# Substitutions in an antibody Fv against a Flavobacteriaceae monooxygenase

The target is an antibiotic biosynthesis monooxygenase from a Flavobacteriaceae bacterium.

Target sequence: MHILNITFSVDPSVEEGFVSAVQQQIIPKLDHKSSLLRIHSDANTHPTFGLQIEFDSSSAVRDFKNIGLESIYQQLHTPFPNKWVSFATELEKLIP

Starting Fv, numbered sequentially along each chain: VH: EVQLLESGGRLVQPGGSLTLSCAASGFTIRENDVSWLRQAPGKGLEWVSGITRYAGVTYYAASVKGRFTISRDNSKNTLYLQMNSLTADDTAVYYCAKTLQSPPLIFYFHYWGQGTLVTVSS VL: DIQMTQSPSTLSASVGDRVNITCRASQSIRKNLAWYQQKPGKAPKFLMYKASNLLTGVPSRFSGSGSGTEFTLTISSLQPDDFATYYCQHGSFHTYTFGQGTKVEIK

Here is the predicted structure of the unmutated complex.
Amino acid sequence: MHILNITFSVDPSVEEGFVSAVQQQIIPKLDHKSSLLRIHSDANTHPTFGLQIEFDSSSAVRDFKNIGLESIYQQLHTPFPNKWVSFATELEKLIP
Amino acid sequence: EVQLLESGGRLVQPGGSLTLSCAASGFTIRENDVSWLRQAPGKGLEWVSGITRYAGVTYYAASVKGRFTISRDNSKNTLYLQMNSLTADDTAVYYCAKTLQSPPLIFYFHYWGQGTLVTVSS
Amino acid sequence: DIQMTQSPSTLSASVGDRVNITCRASQSIRKNLAWYQQKPGKAPKFLMYKASNLLTGVPSRFSGSGSGTEFTLTISSLQPDDFATYYCQHGSFHTYTFGQGTKVEIK
Repeated sequence: MHILNITFSVDPSVEEGFVSAVQQQIIPKLDHKSSLLRIHSDANTHPTFGLQIEFDSSSAVRDFKNIGLESIYQQLHTPFPNKWVSFATELEKLIP
Repeated sequence: EVQLLESGGRLVQPGGSLTLSCAASGFTIRENDVSWLRQAPGKGLEWVSGITRYAGVTYYAASVKGRFTISRDNSKNTLYLQMNSLTADDTAVYYCAKTLQSPPLIFYFHYWGQGTLVTVSS
Repeated sequence: DIQMTQSPSTLSASVGDRVNITCRASQSIRKNLAWYQQKPGKAPKFLMYKASNLLTGVPSRFSGSGSGTEFTLTISSLQPDDFATYYCQHGSFHTYTFGQGTKVEIK
């Protein structure tokens, strides 16, 4: 199993609305099992979250990064311009 | 190896237009936030414009908004800056630059090109 | 709308001197601050991020400190290679602001 982990660093002023948008508008439209996590780290200077999306293969992750990720970023830009940044990391689950 | 190479800087008259290019290698422009910055002769650094990874959302400094347009061609791995209505205040060396991928590094420009000089003078 | 102000604008120093450069933000930026070195005719070189974290390959004589609104770049023993202009920079969500620079000149 492969996981696309999308990390978001978010302005505190929109934190609640951003989390709500991911939970209520992004996640329900995904055709994949997903989770939204808060990331705790001393390195973080802003509220930080991980959206983890599960895939059957690395090729499925690659296909999603080409279209699905762009769609997620555009959907979050519209209500929250200038209020967040993101990057994505592919993970492979070694132990079920 | 990450490389950025600006081109297109030249002498233009006030009110003129110019397009700058930045050829990138060693990374994919579509997958990274990339920016234009500038430095007037003997002056400090100023961020000008940026374009975001994947969605390609564009951002501009107030001093250039409405006059400059950032764009990219992902098939050529090239960043562009279309500059219109140029004034003497736009005279500068223009750099393209990219941030690293993860917070907090996403806020800082780790890789810079060598720059291209734009001179706006009559 | 955050402004970054550096002091001094120019600093004359000799090899071996301890050099301090100050950067002040108009409002708290926590530790969201980077330092760059620029030599004439060259692009800026990224030195450190998050106020005090040196990049690989930056000499240990460079150090950074501060939080909130006041930050300091220190060169503990100035070397010939360190004569340059130094910039602080604050970055946030697609907004990037530089200090006006501090030129370190040979005395």

All structures and binding outcomes here are computed predictions, not measurements.

## 1. VL F93L

The VL F93L mutant is predicted to bind worse than the starting design, the initial running best. In CDR-L3, VL F93 packs against target S9, V10, D11, H46 and N82 through V85. Leucine keeps the hydrophobic character but is smaller and lacks a flat ring, so it may fill this site poorly. The mutant has no reliable modelled pose.

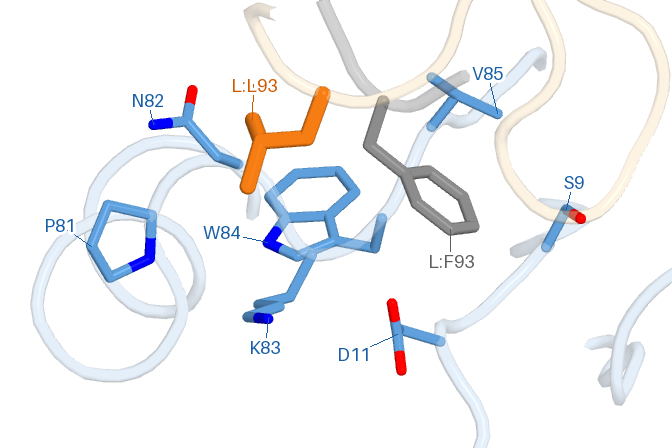
VL F93L overlaid on the starting pose near target S9, D11 and W84, with the old side chain gray, the new one orange and target residues blue. Here and below, any dashes link polar atoms that lie close in one sampled model; some don't hold up in repeat predictions, and the text doesn't count them.

## 2. VL F93W

Computed binding goes down with VL F93W. Tryptophan preserves aromaticity, yet the complex cannot be modelled with confidence. Its larger ring system may not fit the space that phenylalanine occupies beside target W84 and V85.

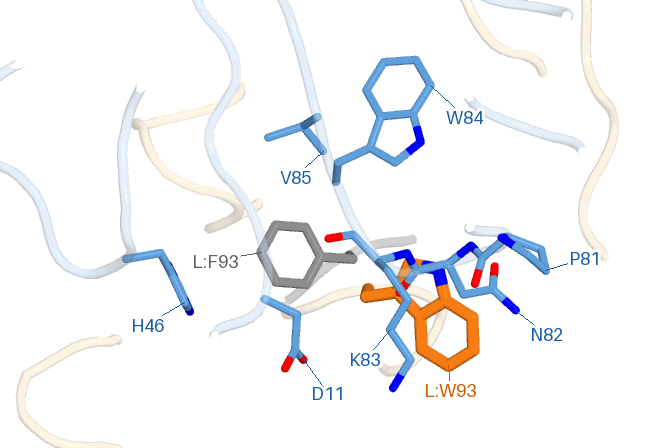
VL F93W overlaid on the starting pose near target H46, W84 and V85.

## 3. VH Y59G and VL F93L

Combining VH Y59G with VL F93L lowers computed binding. VH Y59, in CDR-H2, hydrogen-bonds to target H77 and packs against target N82, and glycine has no side chain for either role. The pose is uncertain, and because VL F93L is unfavorable alone, the cost of losing the tyrosine is unknown.

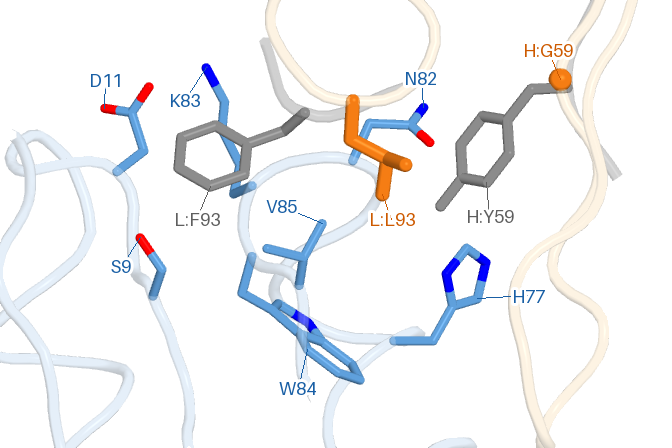
VH Y59G and VL F93L with target H77, N82 and W84.

## 4. VH Y54G and VH V57G

The mutant carrying VH Y54G and VH V57G is predicted to bind worse. Both CDR-H2 residues rest on a target helix, VH Y54 against L69, E70 and Y73, and VH V57 against H77. The glycines remove that packing surface and may loosen the loop. No dependable pose emerges.

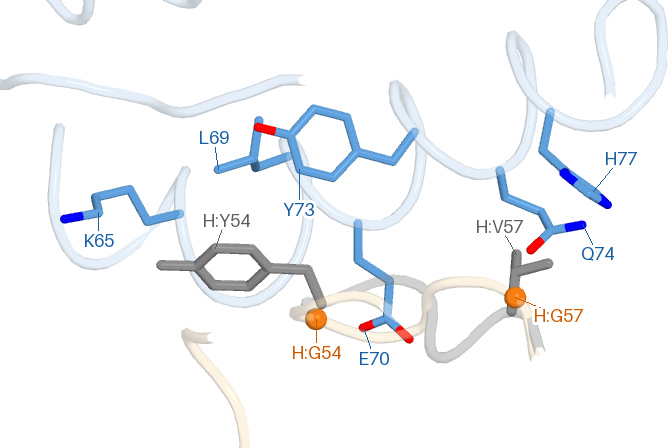
VH Y54G and VH V57G overlaid on the starting pose near target L69, Y73 and H77.

## 5. VH P103E and VL F93W

With VH P103E and VL F93W, computed binding falls. VH P103, in CDR-H3, packs against target F87, and glutamate replaces its rigid nonpolar ring with a flexible charged chain. The placement of this mutant is unresolved, but VL F93W alone could account for that.

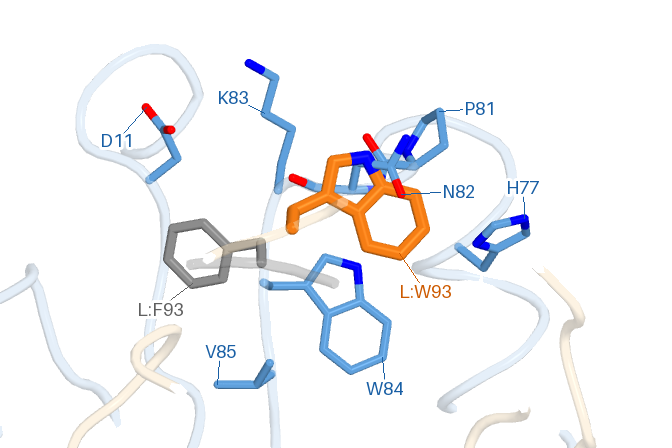
VL F93W overlaid on the starting pose near target D11, K83 and W84.

## 6. VH R30S and VH Y54G

VH R30S together with VH Y54G is predicted to weaken binding. In CDR-H1, VH R30 forms a salt bridge with target E70 and a hydrogen bond to the backbone of target N66. Serine is short and uncharged, while glycine gives up the neighboring tyrosine's packing. No convincing pose is found, and either substitution could be responsible.

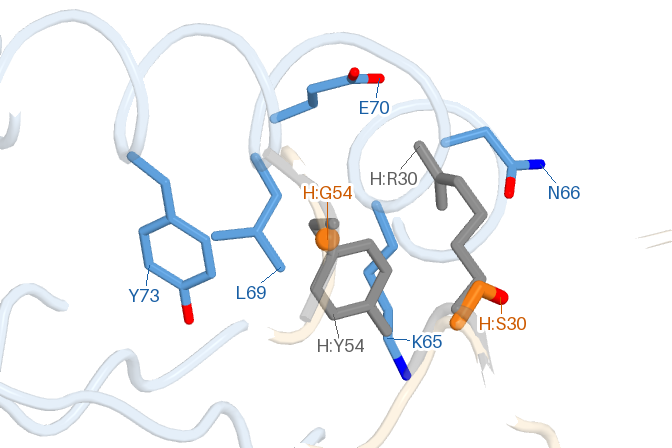
VH R30S and VH Y54G overlaid on the starting pose near target N66, E70 and Y73.

## 7. VH Y54T and VH S102D

The VH Y54T and VH S102D pair also reduces computed binding. Threonine probably covers less of target L69 and Y73 than tyrosine does, and aspartate puts a charge where VH S102 touches the nonpolar ring of target F87. Without a trustworthy pose, both explanations remain tentative.

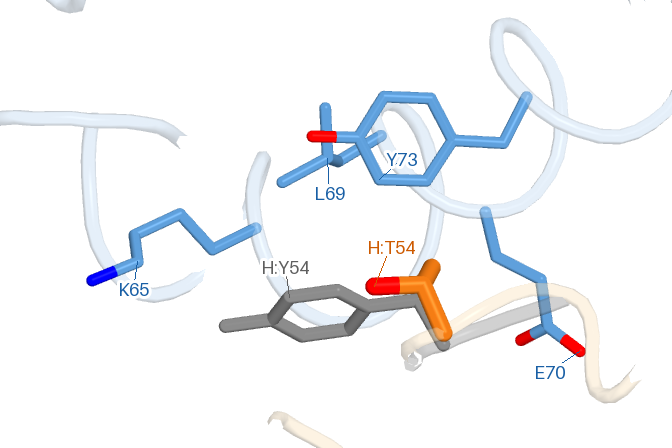
VH Y54T overlaid on the starting pose near target L69, E70 and Y73.

## 8. VL R30G and VL N32H

Computed binding goes down for VL R30G with VL N32H. These CDR-L1 positions hold target loop residue T45: VL R30 hydrogen-bonds to its backbone, and VL N32 both hydrogen-bonds to it and packs against it. Glycine removes a donor, and histidine may not reproduce the geometry of asparagine. The modelled pose is unreliable.

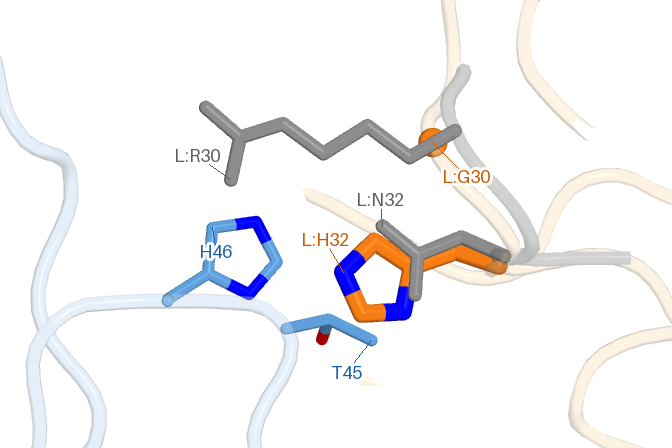
VL R30G and VL N32H overlaid on the starting pose near target T45 and H46.

## 9. VH R30H and VH V57Y

VH R30H with VH V57Y leaves computed binding about the same. VH H30 hydrogen-bonds to target E70, but the salt bridge and the bond to the target N66 backbone are gone. VH Y57 keeps valine's contact with target H77 and extends to target Q74. The gain may offset the loss, and the starting design remains the running best.

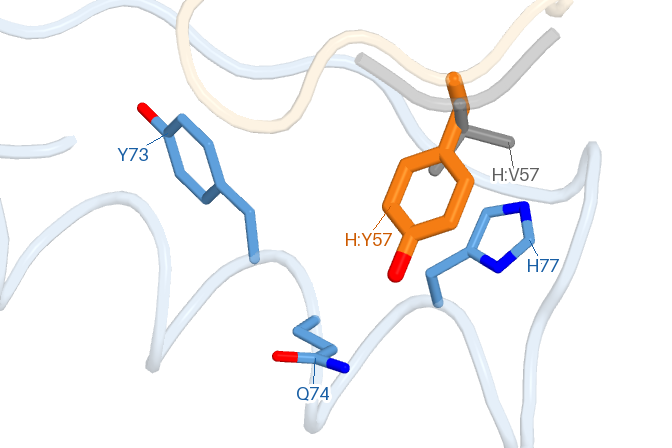
VH V57Y with target Y73, Q74 and H77.

## 10. VL F93R

The VL F93R mutant is predicted to bind worse. Although arginine could in principle pair with target D11, no credible pose results. A flexible, charged side chain seems a poor replacement for the ring that packs against target V10, W84 and V85.

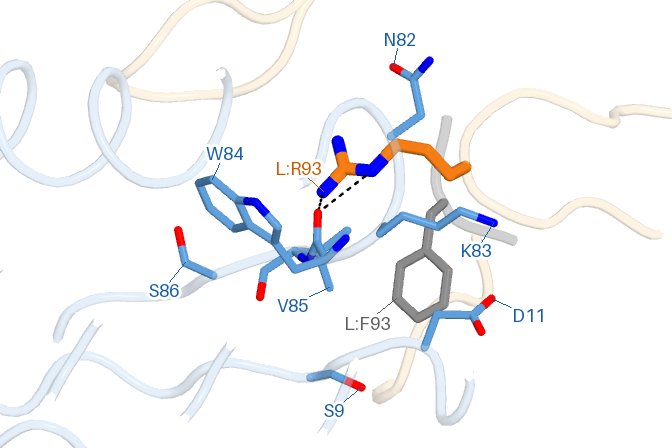
VL F93R with target D11, W84 and V85.

## 11. VH Y54H and VL F93L

Pairing VH Y54H with VL F93L lowers computed binding and leaves the pose in doubt. Histidine offers target L69 and Y73 a smaller, more polar ring than tyrosine. Its own effect cannot be separated from that of the already unfavorable leucine.

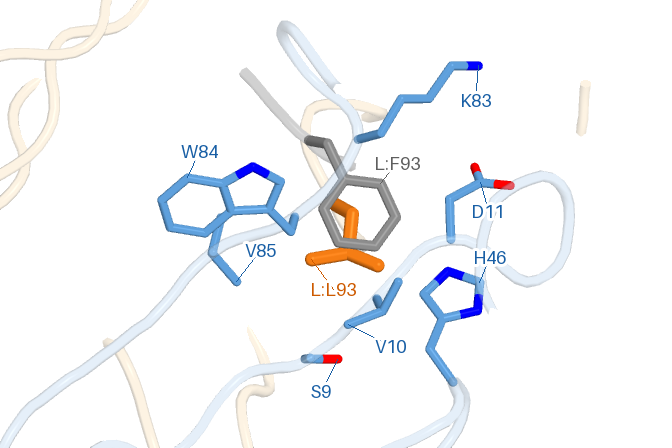
VL F93L with target S9, H46 and W84.

## 12. VH Y59K and VL F93I

With VH Y59K and VL F93I, the Fv is predicted to bind worse, again without a settled pose. Lysine removes the ring that packs against target N82, and the branched isoleucine may share leucine's difficulty in filling the phenylalanine site. Neither substitution is tested alone.

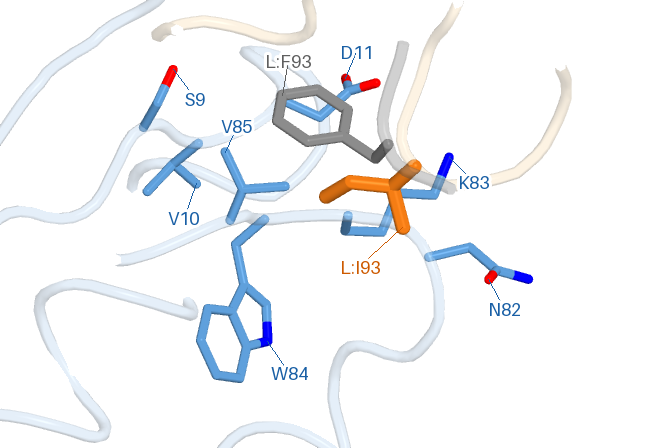
VL F93I overlaid on the starting pose near target V10, W84 and V85.

## 13. VH R53E

Computed binding goes up sharply with VH R53E, and this mutant becomes the running best. In CDR-H2, VH R53 hydrogen-bonds only to the backbone of target S86. Glutamate hydrogen-bonds to target Y73, S86 and the F87 backbone, and also packs against Y73. The hydroxyls and backbone amide here appear to suit an acceptor, which can link the target's helix and strand.

Elsewhere, VH P104 gains packing on target A43 and VL H94 on target V85. VH R30 loses its bond to the target N66 backbone, and VH S102 loses its packing on target F87.

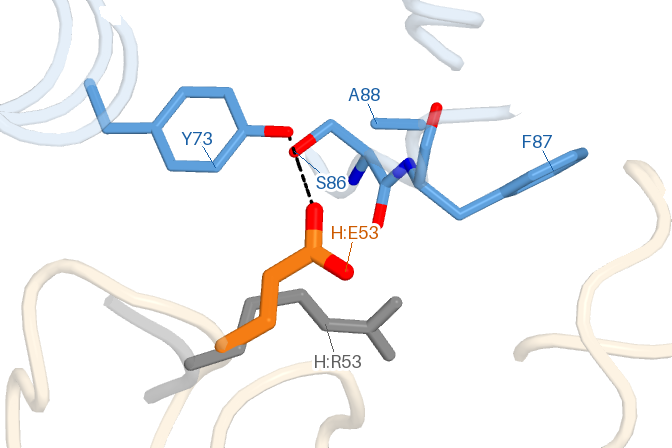
VH R53E with target Y73, S86 and F87.

## 14. VH E53V and VH Q101I

The VH E53V and VH Q101I mutant is predicted to bind far worse than the running best. Valine cannot make glutamate's hydrogen bonds to target Y73, S86 and F87, while isoleucine changes the shape of a CDR-H3 residue that packs against target F87. Loss of the polar network is a plausible cause, but it is not isolated and the pose is uncertain.

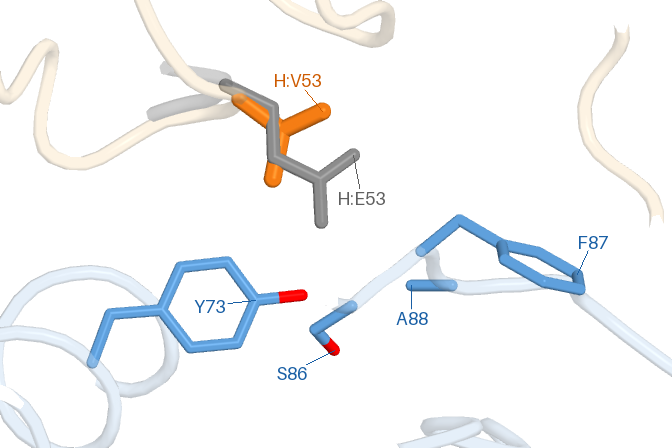
VH E53V with target Y73, S86 and F87.

## 15. VH A55L and VH Q101N

Together, VH A55L and VH Q101N raise computed binding substantially and give the new running best. VH A55 only grazes target E70 and Y73, whereas leucine packs against target Y73 and Q74. VH N101 retains glutamine's contact with target F87, and VH Y59 gains a hydrogen bond to target N82. Fuller coverage of the helix may explain the gain, although the credit belongs to the pair.

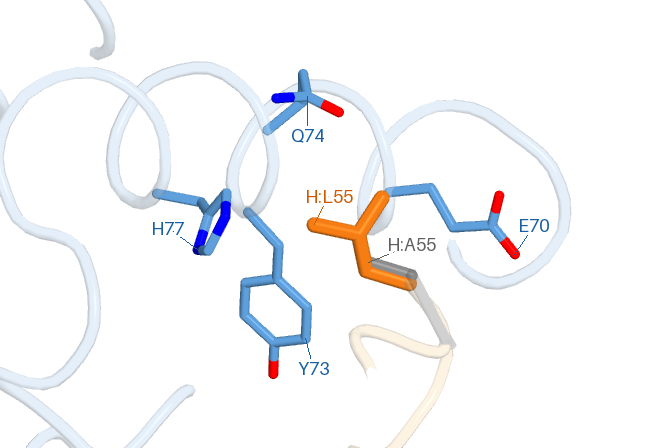
VH A55L with target E70, Y73 and Q74.

## 16. VH S102K and VH P104E

The mutant with VH S102K and VH P104E is predicted to bind better and takes over as the running best. The direct contacts of these CDR-H3 positions do not explain why: lysine, like serine, merely brushes target F87, and glutamate, like proline, packs against target A43.

The surroundings shift, however. VL K50 gains hydrogen bonds to the target A43 and N44 backbone, and VH F107 gains packing on target T45 while leaving target S9. VH E53 loses packing on target F87, and VL N32 loses its hydrogen bond to target T45. The Fv may sit more favorably against this target loop.

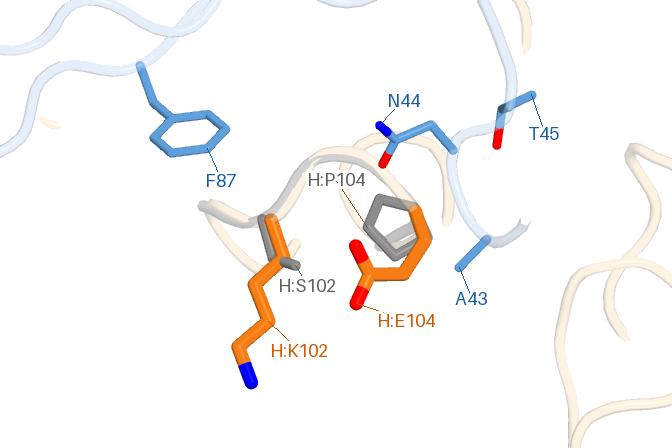
VH S102K and VH P104E with target A43, N44 and F87.

## 17. VH Y54D

VH Y54D causes a large drop in computed binding. Tyrosine packs against target K65, L69 and Y73 in the running best, while aspartate reaches only L69 and Y73. The salt bridge between VH R30 and target E70 also disappears. A new salt bridge from VH E31 to target K65 and packing of VH L55 on target E70 do not compensate. This partly nonpolar surface appears to prefer a broad ring to a small charged group.

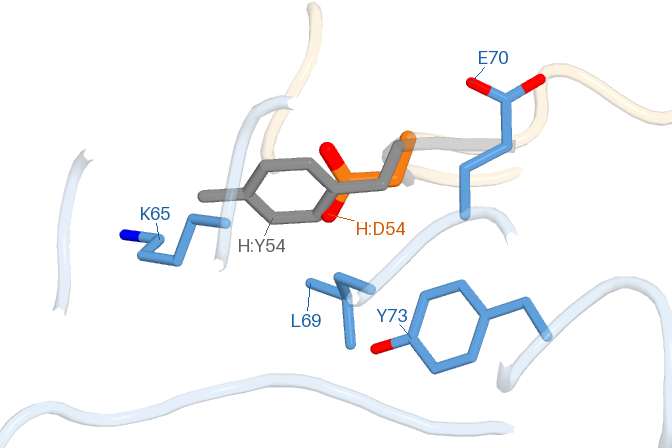
VH Y54D with target K65, L69 and Y73.

## 18. VL G91A

Computed binding is essentially unchanged by VL G91A, which is not carried forward. Neither glycine nor alanine makes a lasting target contact at this CDR-L3 position. VL R30 loses its hydrogen bond to the target T45 backbone, with no evident overall cost.

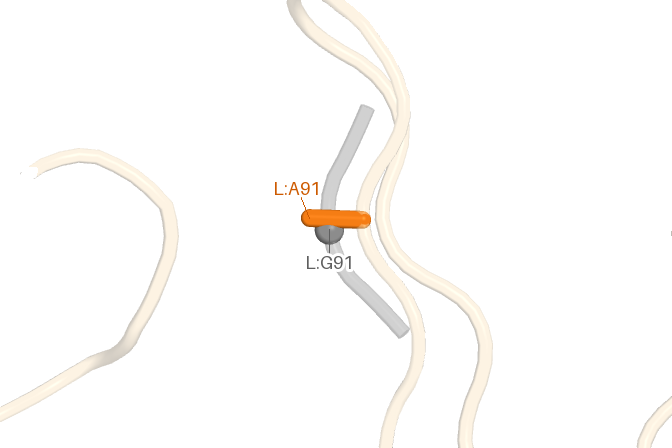
VL G91A, with no target residue close enough to be drawn.

## Final design and the target's preferences

The best design overall is mutant 16, which carries VH R53E, A55L, Q101N, S102K and P104E with an unchanged VL. It has a confidently modelled interface and is predicted to bind far better than the starting design.

Final Fv: VH: EVQLLESGGRLVQPGGSLTLSCAASGFTIRENDVSWLRQAPGKGLEWVSGITEYLGVTYYAASVKGRFTISRDNSKNTLYLQMNSLTADDTAVYYCAKTLNKPELIFYFHYWGQGTLVTVSS VL: DIQMTQSPSTLSASVGDRVNITCRASQSIRKNLAWYQQKPGKAPKFLMYKASNLLTGVPSRFSGSGSGTEFTLTISSLQPDDFATYYCQHGSFHTYTFGQGTKVEIK

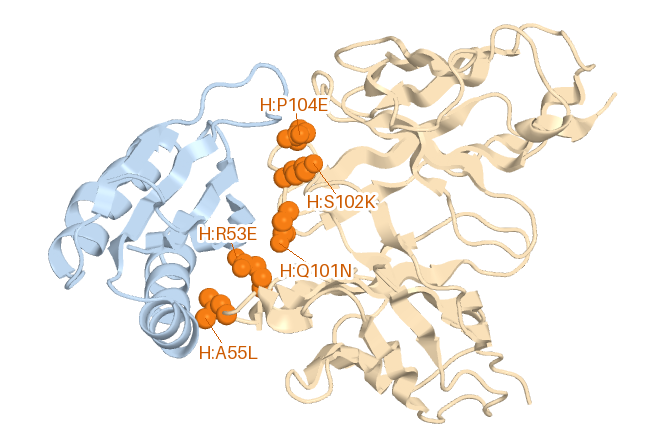
The final complex, with the target pale blue, the Fv pale orange and side chains that differ from the start as orange spheres.

The predictions favor a hydrogen-bond acceptor, glutamate, at VH 53 beside target Y73 and S86. Along the target helix, they favor tyrosine at VH 54 over K65, L69 and Y73, and leucine at VH 55 against Y73 and Q74, the latter tested only with VH N101. VH R30 pairs with target E70, although histidine is tolerated there alongside VH Y57. At VL 93, the site around target W84 and V85 favors phenylalanine over every replacement tried.

The modelled interface also rests on nonpolar packing by VH P103, I106 and F107 around target V85 and F87. Donors at VL R30 and K50 hold the backbone of the target loop from D42 to T45, where binding is predicted to benefit from the VH K102 and E104 pair.

The predictions argue against aliphatic, bulkier or charged replacements for VL F93, arginine at VH 53 and aspartate at VH 54. On the weaker evidence of paired substitutions, they also disfavor valine at VH 53 and trimming contact residues to glycine.